Engineer: How does a binder grip a site where exposed tryptophans and histidines sit among glutamates? The rings need cover, while the acids need water or polar partners. The target is a DUF6756 family protein from an unclassified Deinococcus, and the binder is a helical minibinder of 82 residues.

Target: MRTSVMEAIKALGINPDTLVAVRLTQYDAVLGKILETFTTLGQRGKNNSWLWEHFRGQKAVYSTKGRNNLDALESLIADNKRVWFLAEDWEGNKKRGNYWLFEGSPDSIVSVIRELHHLEYYIAAKDFSWLICENHHNNLIGVGELMCNRIDGLQQGKK

Starting binder: GRAELEAEYERVWAEKRVVAREFMELVRGYRERRRAREARGDDGEAARRDDRDFEAEAARYFERHYGLKERKEELELLLAQQ

Computed backbone of the complex, before any changes:
């Protein structure tokens, strides 16, 4: 997965400073904060699939009929200069767990998600105030008041 | 018993690795073909067929992967109960 993200950055001509792997010295702290803040799993969540089944707190859902949600995702996170990007590693690792953690701009992250196809991902605010992901039903799920308000606003604009 | 659960756990991890590597090769091959088509401006029926065939194959890999992840998590729970 890390190699696949780096290959996508190169193939798309993305400035590599706009999407970087989180250093190993920070990795456990940031991943742990995401899991503790947004899930009921805590640290165990690094070894779990489908974190979206275990979210805690206020949630909102955005759905598009048979369409890729990436245009909606991009608009929902555009106000942030940089965000945390959690990508599932299909191979996984018994010590590290299932996920790779990156930091980057919304534009670069959305471009990589579009290129890699069928990527399971989670995106969180740098201050851990919100999280958003896509489940296998093609629903965007937002967690935290700010993201829930953004999703509700987007839904109302769609009607 | 525990020994049988641990043996199955190792087999699930080994199979997850195979599925992941095969899927990455499927994706790499598809991206190379797509890039070549774009370079020559080919967006006809053969290009759309390749996209559809890739989606169908990818769906099978997703199914295998999620089944293995679910079994892995189940085994972790059972092993914690030993």

Analyst: Nothing here comes from an assay; all structures and binding effects are a model's predictions. Both binder helices gather around the target's W90, with salt bridges to nearby glutamates.

Engineer: Any binding penalty from F54→Y, on the binder's second helix?

Analyst: None predicted, and no bonus either. Phenylalanine only grazes the target's H117, whereas tyrosine rests against its H118. The new contact appears to add little, so F54 stays.

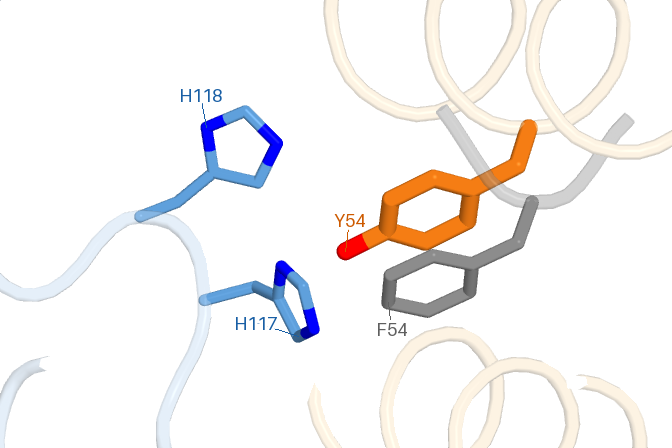
F54→Y near H117 and H118, with the old side chain gray, the new one orange and target residues blue. In every panel, a dashed line is a polar contact in that particular model; a bond that most other predictions lack is treated as absent in the text.

Engineer: Is A20→L + R31→S, on the first helix, likely to harm binding?

Analyst: Yes, likely harmful, and no reliable complex emerges. A20 fits against the target's W90 and E91, while R31 pairs with its E7 and touches E115. Crowding by leucine or loss of arginine's contacts could be responsible.

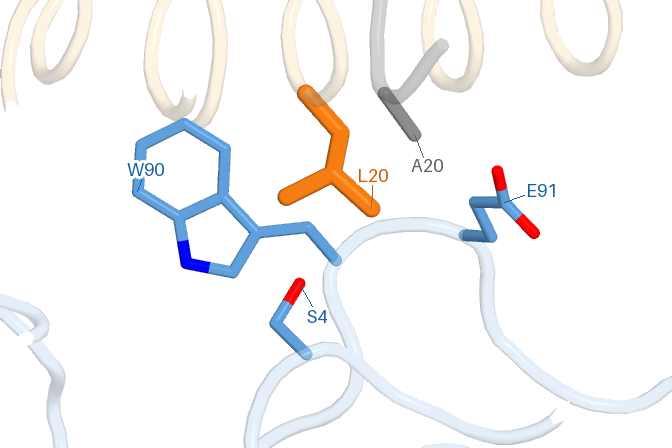
A20→L beside target S4, W90 and E91.

Engineer: Does the E55→L + K69→R variant hold onto the target as well as before?

Analyst: Just as well, by prediction. Leucine gives up a hydrogen bond to the target's H118. Arginine keeps lysine's bonds to target S49 and E88, loses the E120 salt bridge and reaches N98. Neither mutation is kept.

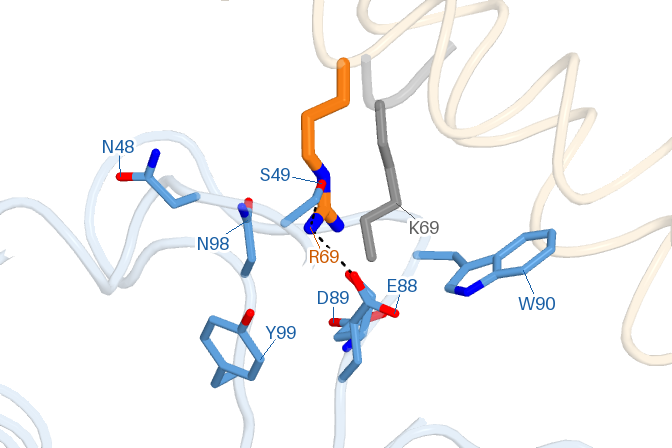
K69→R near target S49, E88 and N98.

Engineer: Is the E10→A variant a weaker or stronger partner?

Analyst: Weaker, the model suggests. Alanine cannot replace the first helix's salt bridge to the target's K94, and the binder's placement becomes uncertain. That charge pair may help position this version.

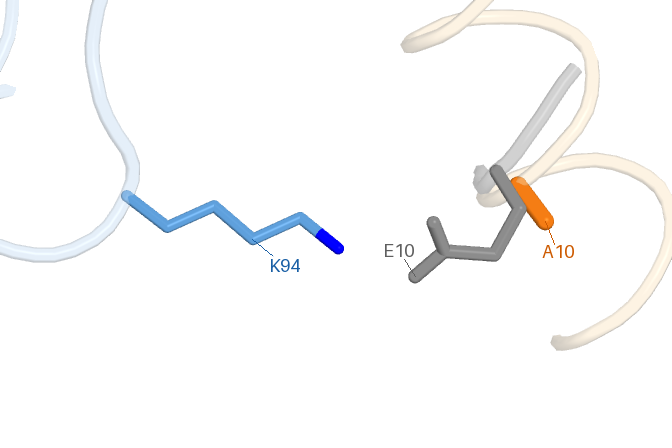
E10→A opposite target K94.

Engineer: If E10→Q + E73→F were the only difference, would binding remain the same?

Analyst: No, it is expected to decrease, with no dependable arrangement. Glutamine removes the charge facing target K94, and phenylalanine lacks the carboxylate that hydrogen-bonds to target S49. Either loss could matter.

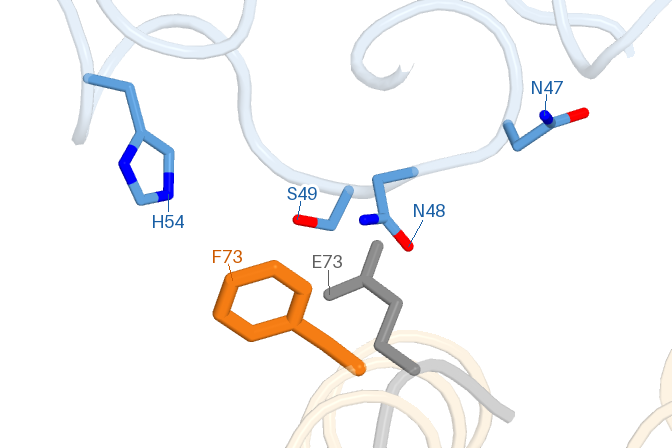
E73→F beside target N47, N48 and S49.

Engineer: Any binding penalty from Y66→F, on the second helix?

Analyst: No computed penalty or bonus. Phenylalanine keeps tyrosine's contact with the target's W50 and also meets H136. The ring seems sufficient at this stage. The starting sequence remains the working design.

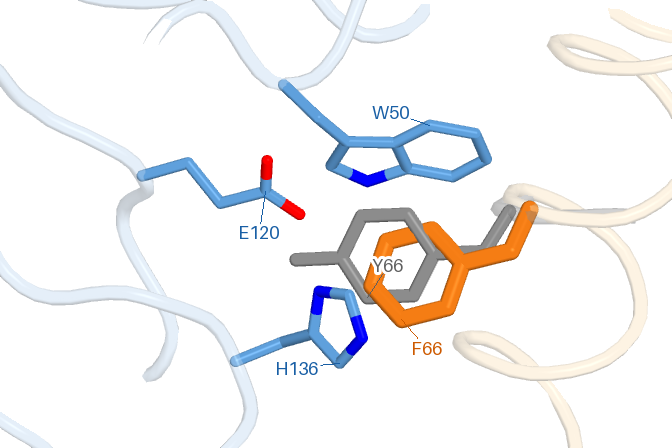
Y66→F among target W50, E120 and H136.

Engineer: Is R31→N likely to be harmful?

Analyst: No, it is predicted to be greatly beneficial, and it enters the working design. Arginine's salt bridge to target E7 gives way to a hydrogen bond from asparagine to target E115. The binder's H65 gains a bond to target E88 and its K69 meets target W50, although contacts with target H118 and N47 fall away. The short amide may let both helices seat better.

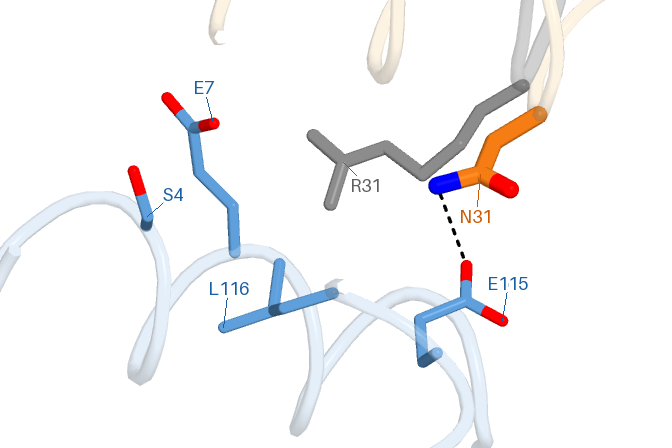
R31→N near target E7, E115 and L116.

Engineer: Does the N31→K variant hold on as well?

Analyst: No, far less well in the model, which cannot place it with confidence. Lysine might seem a natural partner for the target's E115, but together with the arginine result, this suggests a compact amide fits better than a long cation. N31 stays.

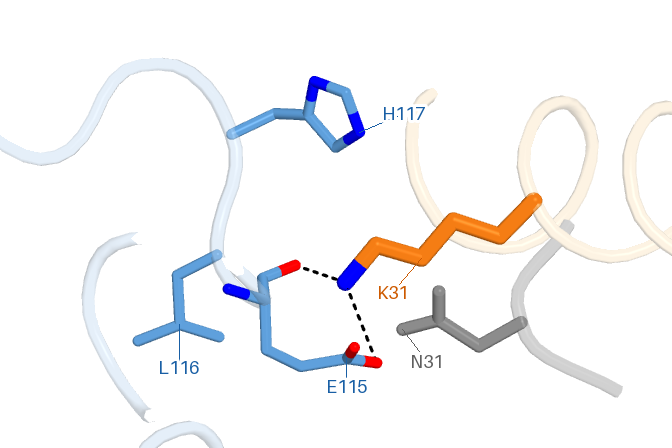
N31→K beside target E115, L116 and H117.

Engineer: Is H65→K, on the second helix, weaker or stronger?

Analyst: Apparently neither, as modelled. Histidine's hydrogen bond to target E88 becomes a salt bridge, and lysine still lies against target W90. Both seem able to serve acid and ring together. H65 is retained.

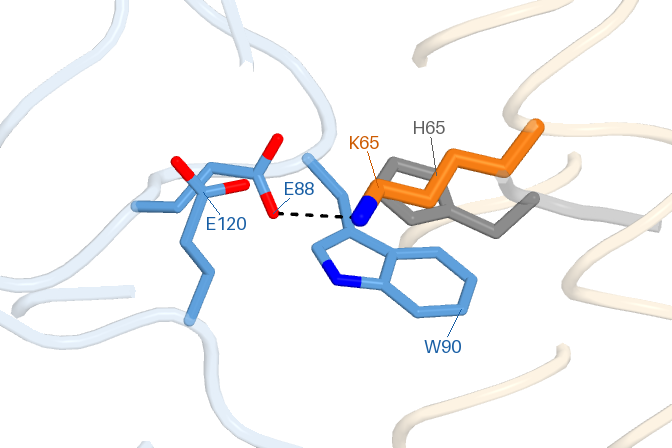
H65→K near target E88, W90 and E120.

Engineer: With R21→L as the only difference, would binding remain the same?

Analyst: Yes, it is expected to. This first-helix arginine's salt bridge to target E91 disappears, and leucine finds no lasting partner. The bridge seems dispensable, but leucine is not adopted.

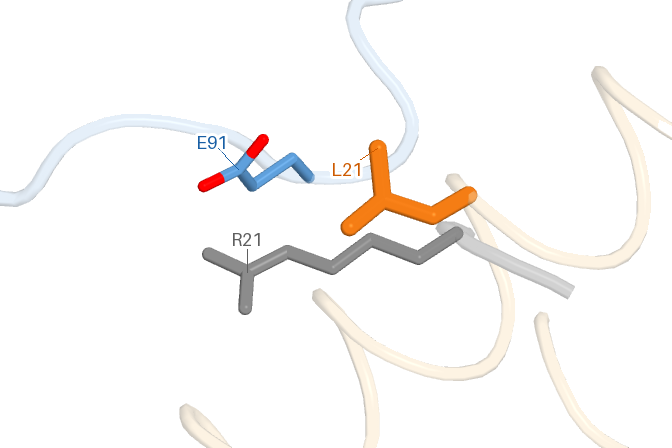
R21→L opposite target E91.

Engineer: Any binding penalty from H65→V?

Analyst: Yes, a predicted penalty. Valine trades histidine's contacts with target E88 and W90 for one with W50. The binder shifts, and its N31 loses the bond to target E115. Unlike histidine or lysine, a short nonpolar branch presumably cannot hold this position in place.

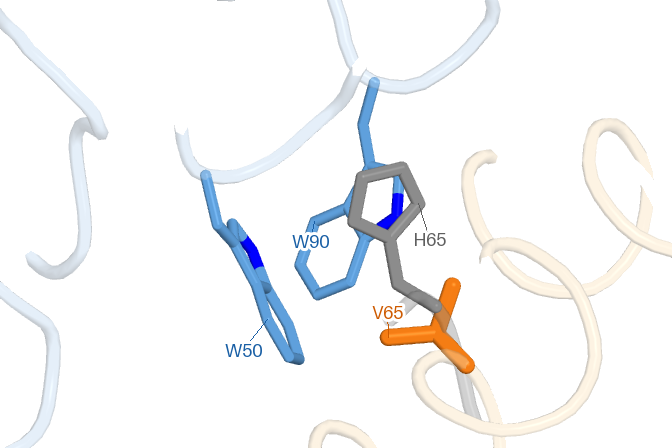
H65→V near target W50 and W90, with the old binder laid onto the new pose.

Engineer: Is R21→Y likely to be harmful?

Analyst: No, likely neutral. Like leucine, tyrosine drops the bridge to target E91 and makes no persistent contact, reinforcing the inference that this position contributes little. The working design is unchanged.

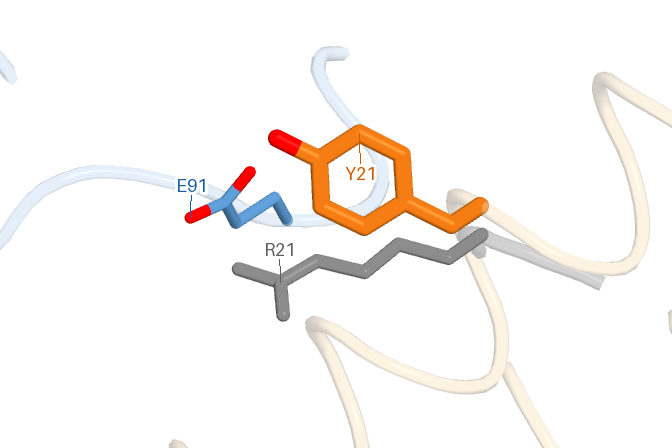
R21→Y opposite target E91.

Engineer: Does the A20→K + H65→I variant hold on as well as before?

Analyst: No, its predicted hold is far poorer, with no trustworthy binding geometry. Lysine adds bulk where alanine meets target W90 and E91, and isoleucine cannot hydrogen-bond to target E88. Both echo earlier setbacks, but their shares cannot be separated.

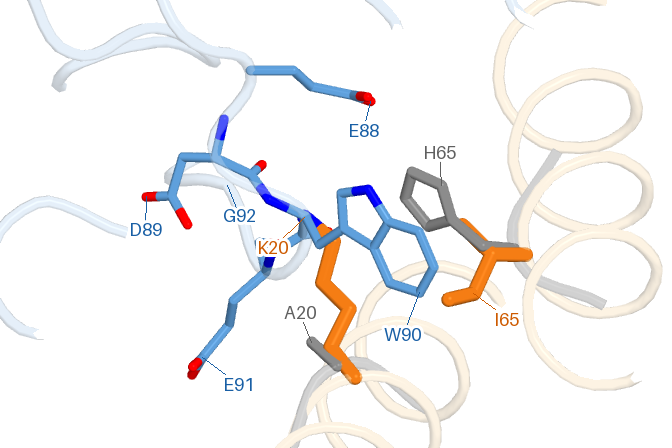
A20→K + H65→I near target E88, W90 and E91, with the variant laid onto the earlier design's pose.

Engineer: Is W13→Q, on the first helix, weaker or stronger?

Analyst: Stronger, the model indicates, and it is carried forward. Tryptophan lies along the target's G92, N93 and K94, while glutamine makes no lasting contact. Even the binder's E10 loses its bridge to target K94. However, the binder's Y66 gains hydrogen bonds to the backbone of target L119 and E120. Releasing one end may let the second helix settle.

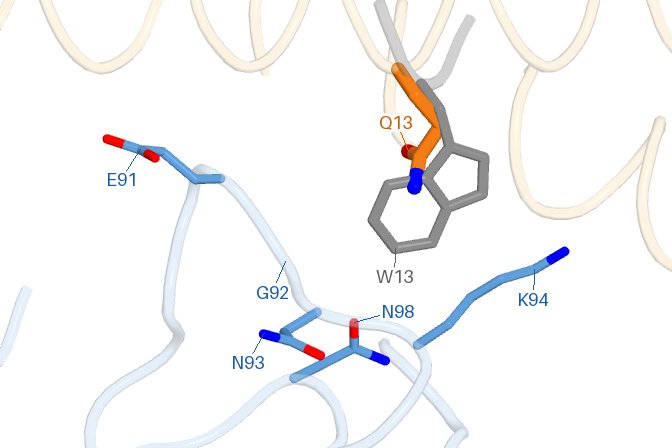
W13→Q beside target G92, N93 and K94.

Engineer: With A58→F as the only difference, would binding remain the same?

Analyst: No, the prediction is a sharp decrease, without a credible complex. This second-helix alanine has no regular target contact, so lost contacts cannot explain it. A large ring may simply have no room.

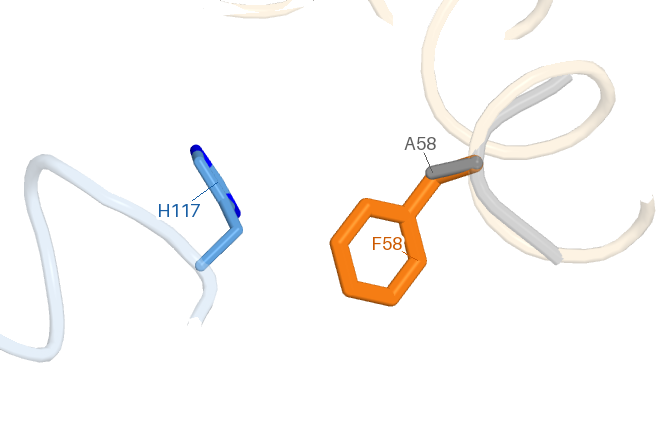
A58→F near target H117, with the variant laid onto the earlier design's pose.

Engineer: Any binding penalty from Y66→W + E73→S?

Analyst: Yes, a heavy one is predicted. Tryptophan still touches target W50 and H136, but loses tyrosine's contact with W90 and its hydrogen bonds to E88 and the L119 and E120 backbone. Serine loses glutamate's bond to target S49 and scarcely reaches W50. Those polar links probably matter, though this round cannot say which matters most.

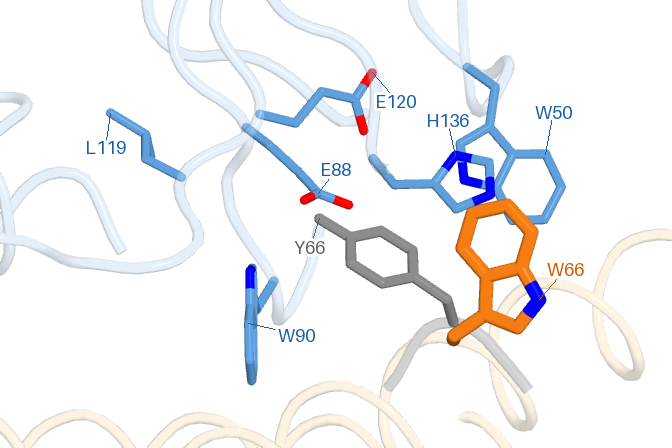
Y66→W among target W50, E88, W90, L119, E120 and H136.

Engineer: Is M24→R + R60→I likely to be harmful?

Analyst: No, likely beneficial, and both join the working design. On the first helix, methionine only brushes target S4, whereas arginine forms a salt bridge with target E91. The binder's A20 also regains contact with that glutamate. Position 60, on the second helix, has no stable target contact either way. The bridge is a plausible cause, but neither mutation is seen alone.

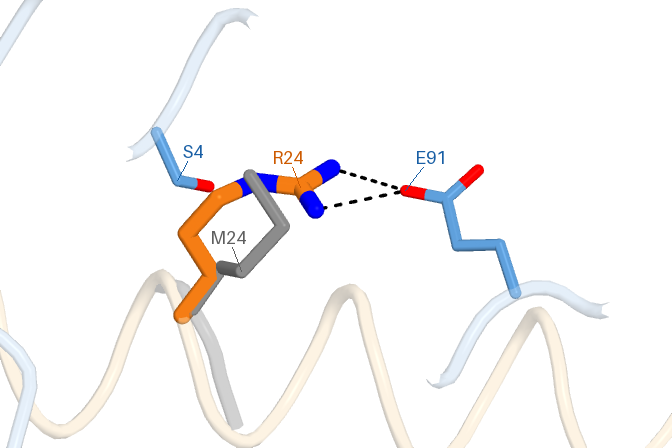
M24→R near target S4 and E91.

Engineer: Does the F62→V variant hold on as well as before?

Analyst: Yes, just as well in the model. Valine keeps this second-helix position against target W90 and swaps L119 for H118. The binder's Y66 loses its bonds to the target backbone, while its F23 and Y30 gain contacts with target histidines, perhaps compensating. F62 stays.

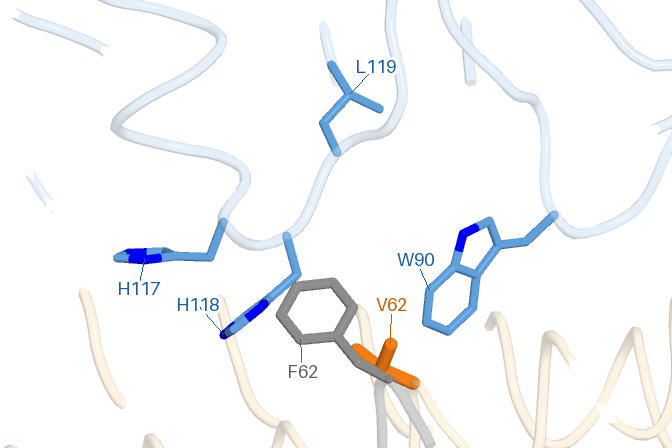
F62→V among target W90, H117, H118 and L119.

Engineer: Which design comes out best?

Analyst: The one carrying W13→Q + M24→R + R31→N + R60→I. It has a confidently modelled interface and far better predicted binding than the start.

Final binder: GRAELEAEYERVQAEKRVVAREFRELVRGYNERRRAREARGDDGEAARRDDRDFEAEAAIYFERHYGLKERKEELELLLAQQ

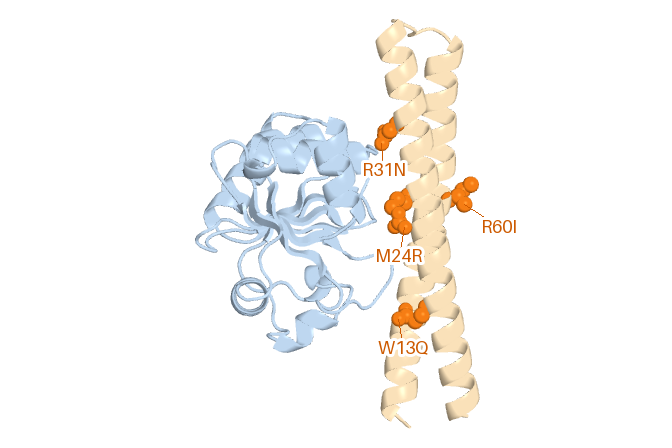
The final complex, with the target pale blue, the binder pale orange and side chains that differ from the start as orange spheres.

Engineer: What does this target want from a binder?

Analyst: The predictions favor covering its W90 with the binder's A20, F23, F62, H65 and Y66, with valine tolerated at 62. They favor a short amide at binder position 31 for target E115, and histidine or lysine at 65 to reach both target E88 and W90.

The best design also uses the binder's Y66, K69 and E73 for ring packing and polar bonds around target S49, W50, E88 and E120. Its R24 pairs with target E91, and its R34 and R35 with E115, though their individual value is unknown. Glutamine is preferred to tryptophan at 13, while 21 is permissive.

The predictions argue against long cations at 31, valine at 65 and a large ring at 58. Less certainly, since the mutations come in pairs, they discourage enlarging A20 or stripping the polar bonds from Y66 and E73.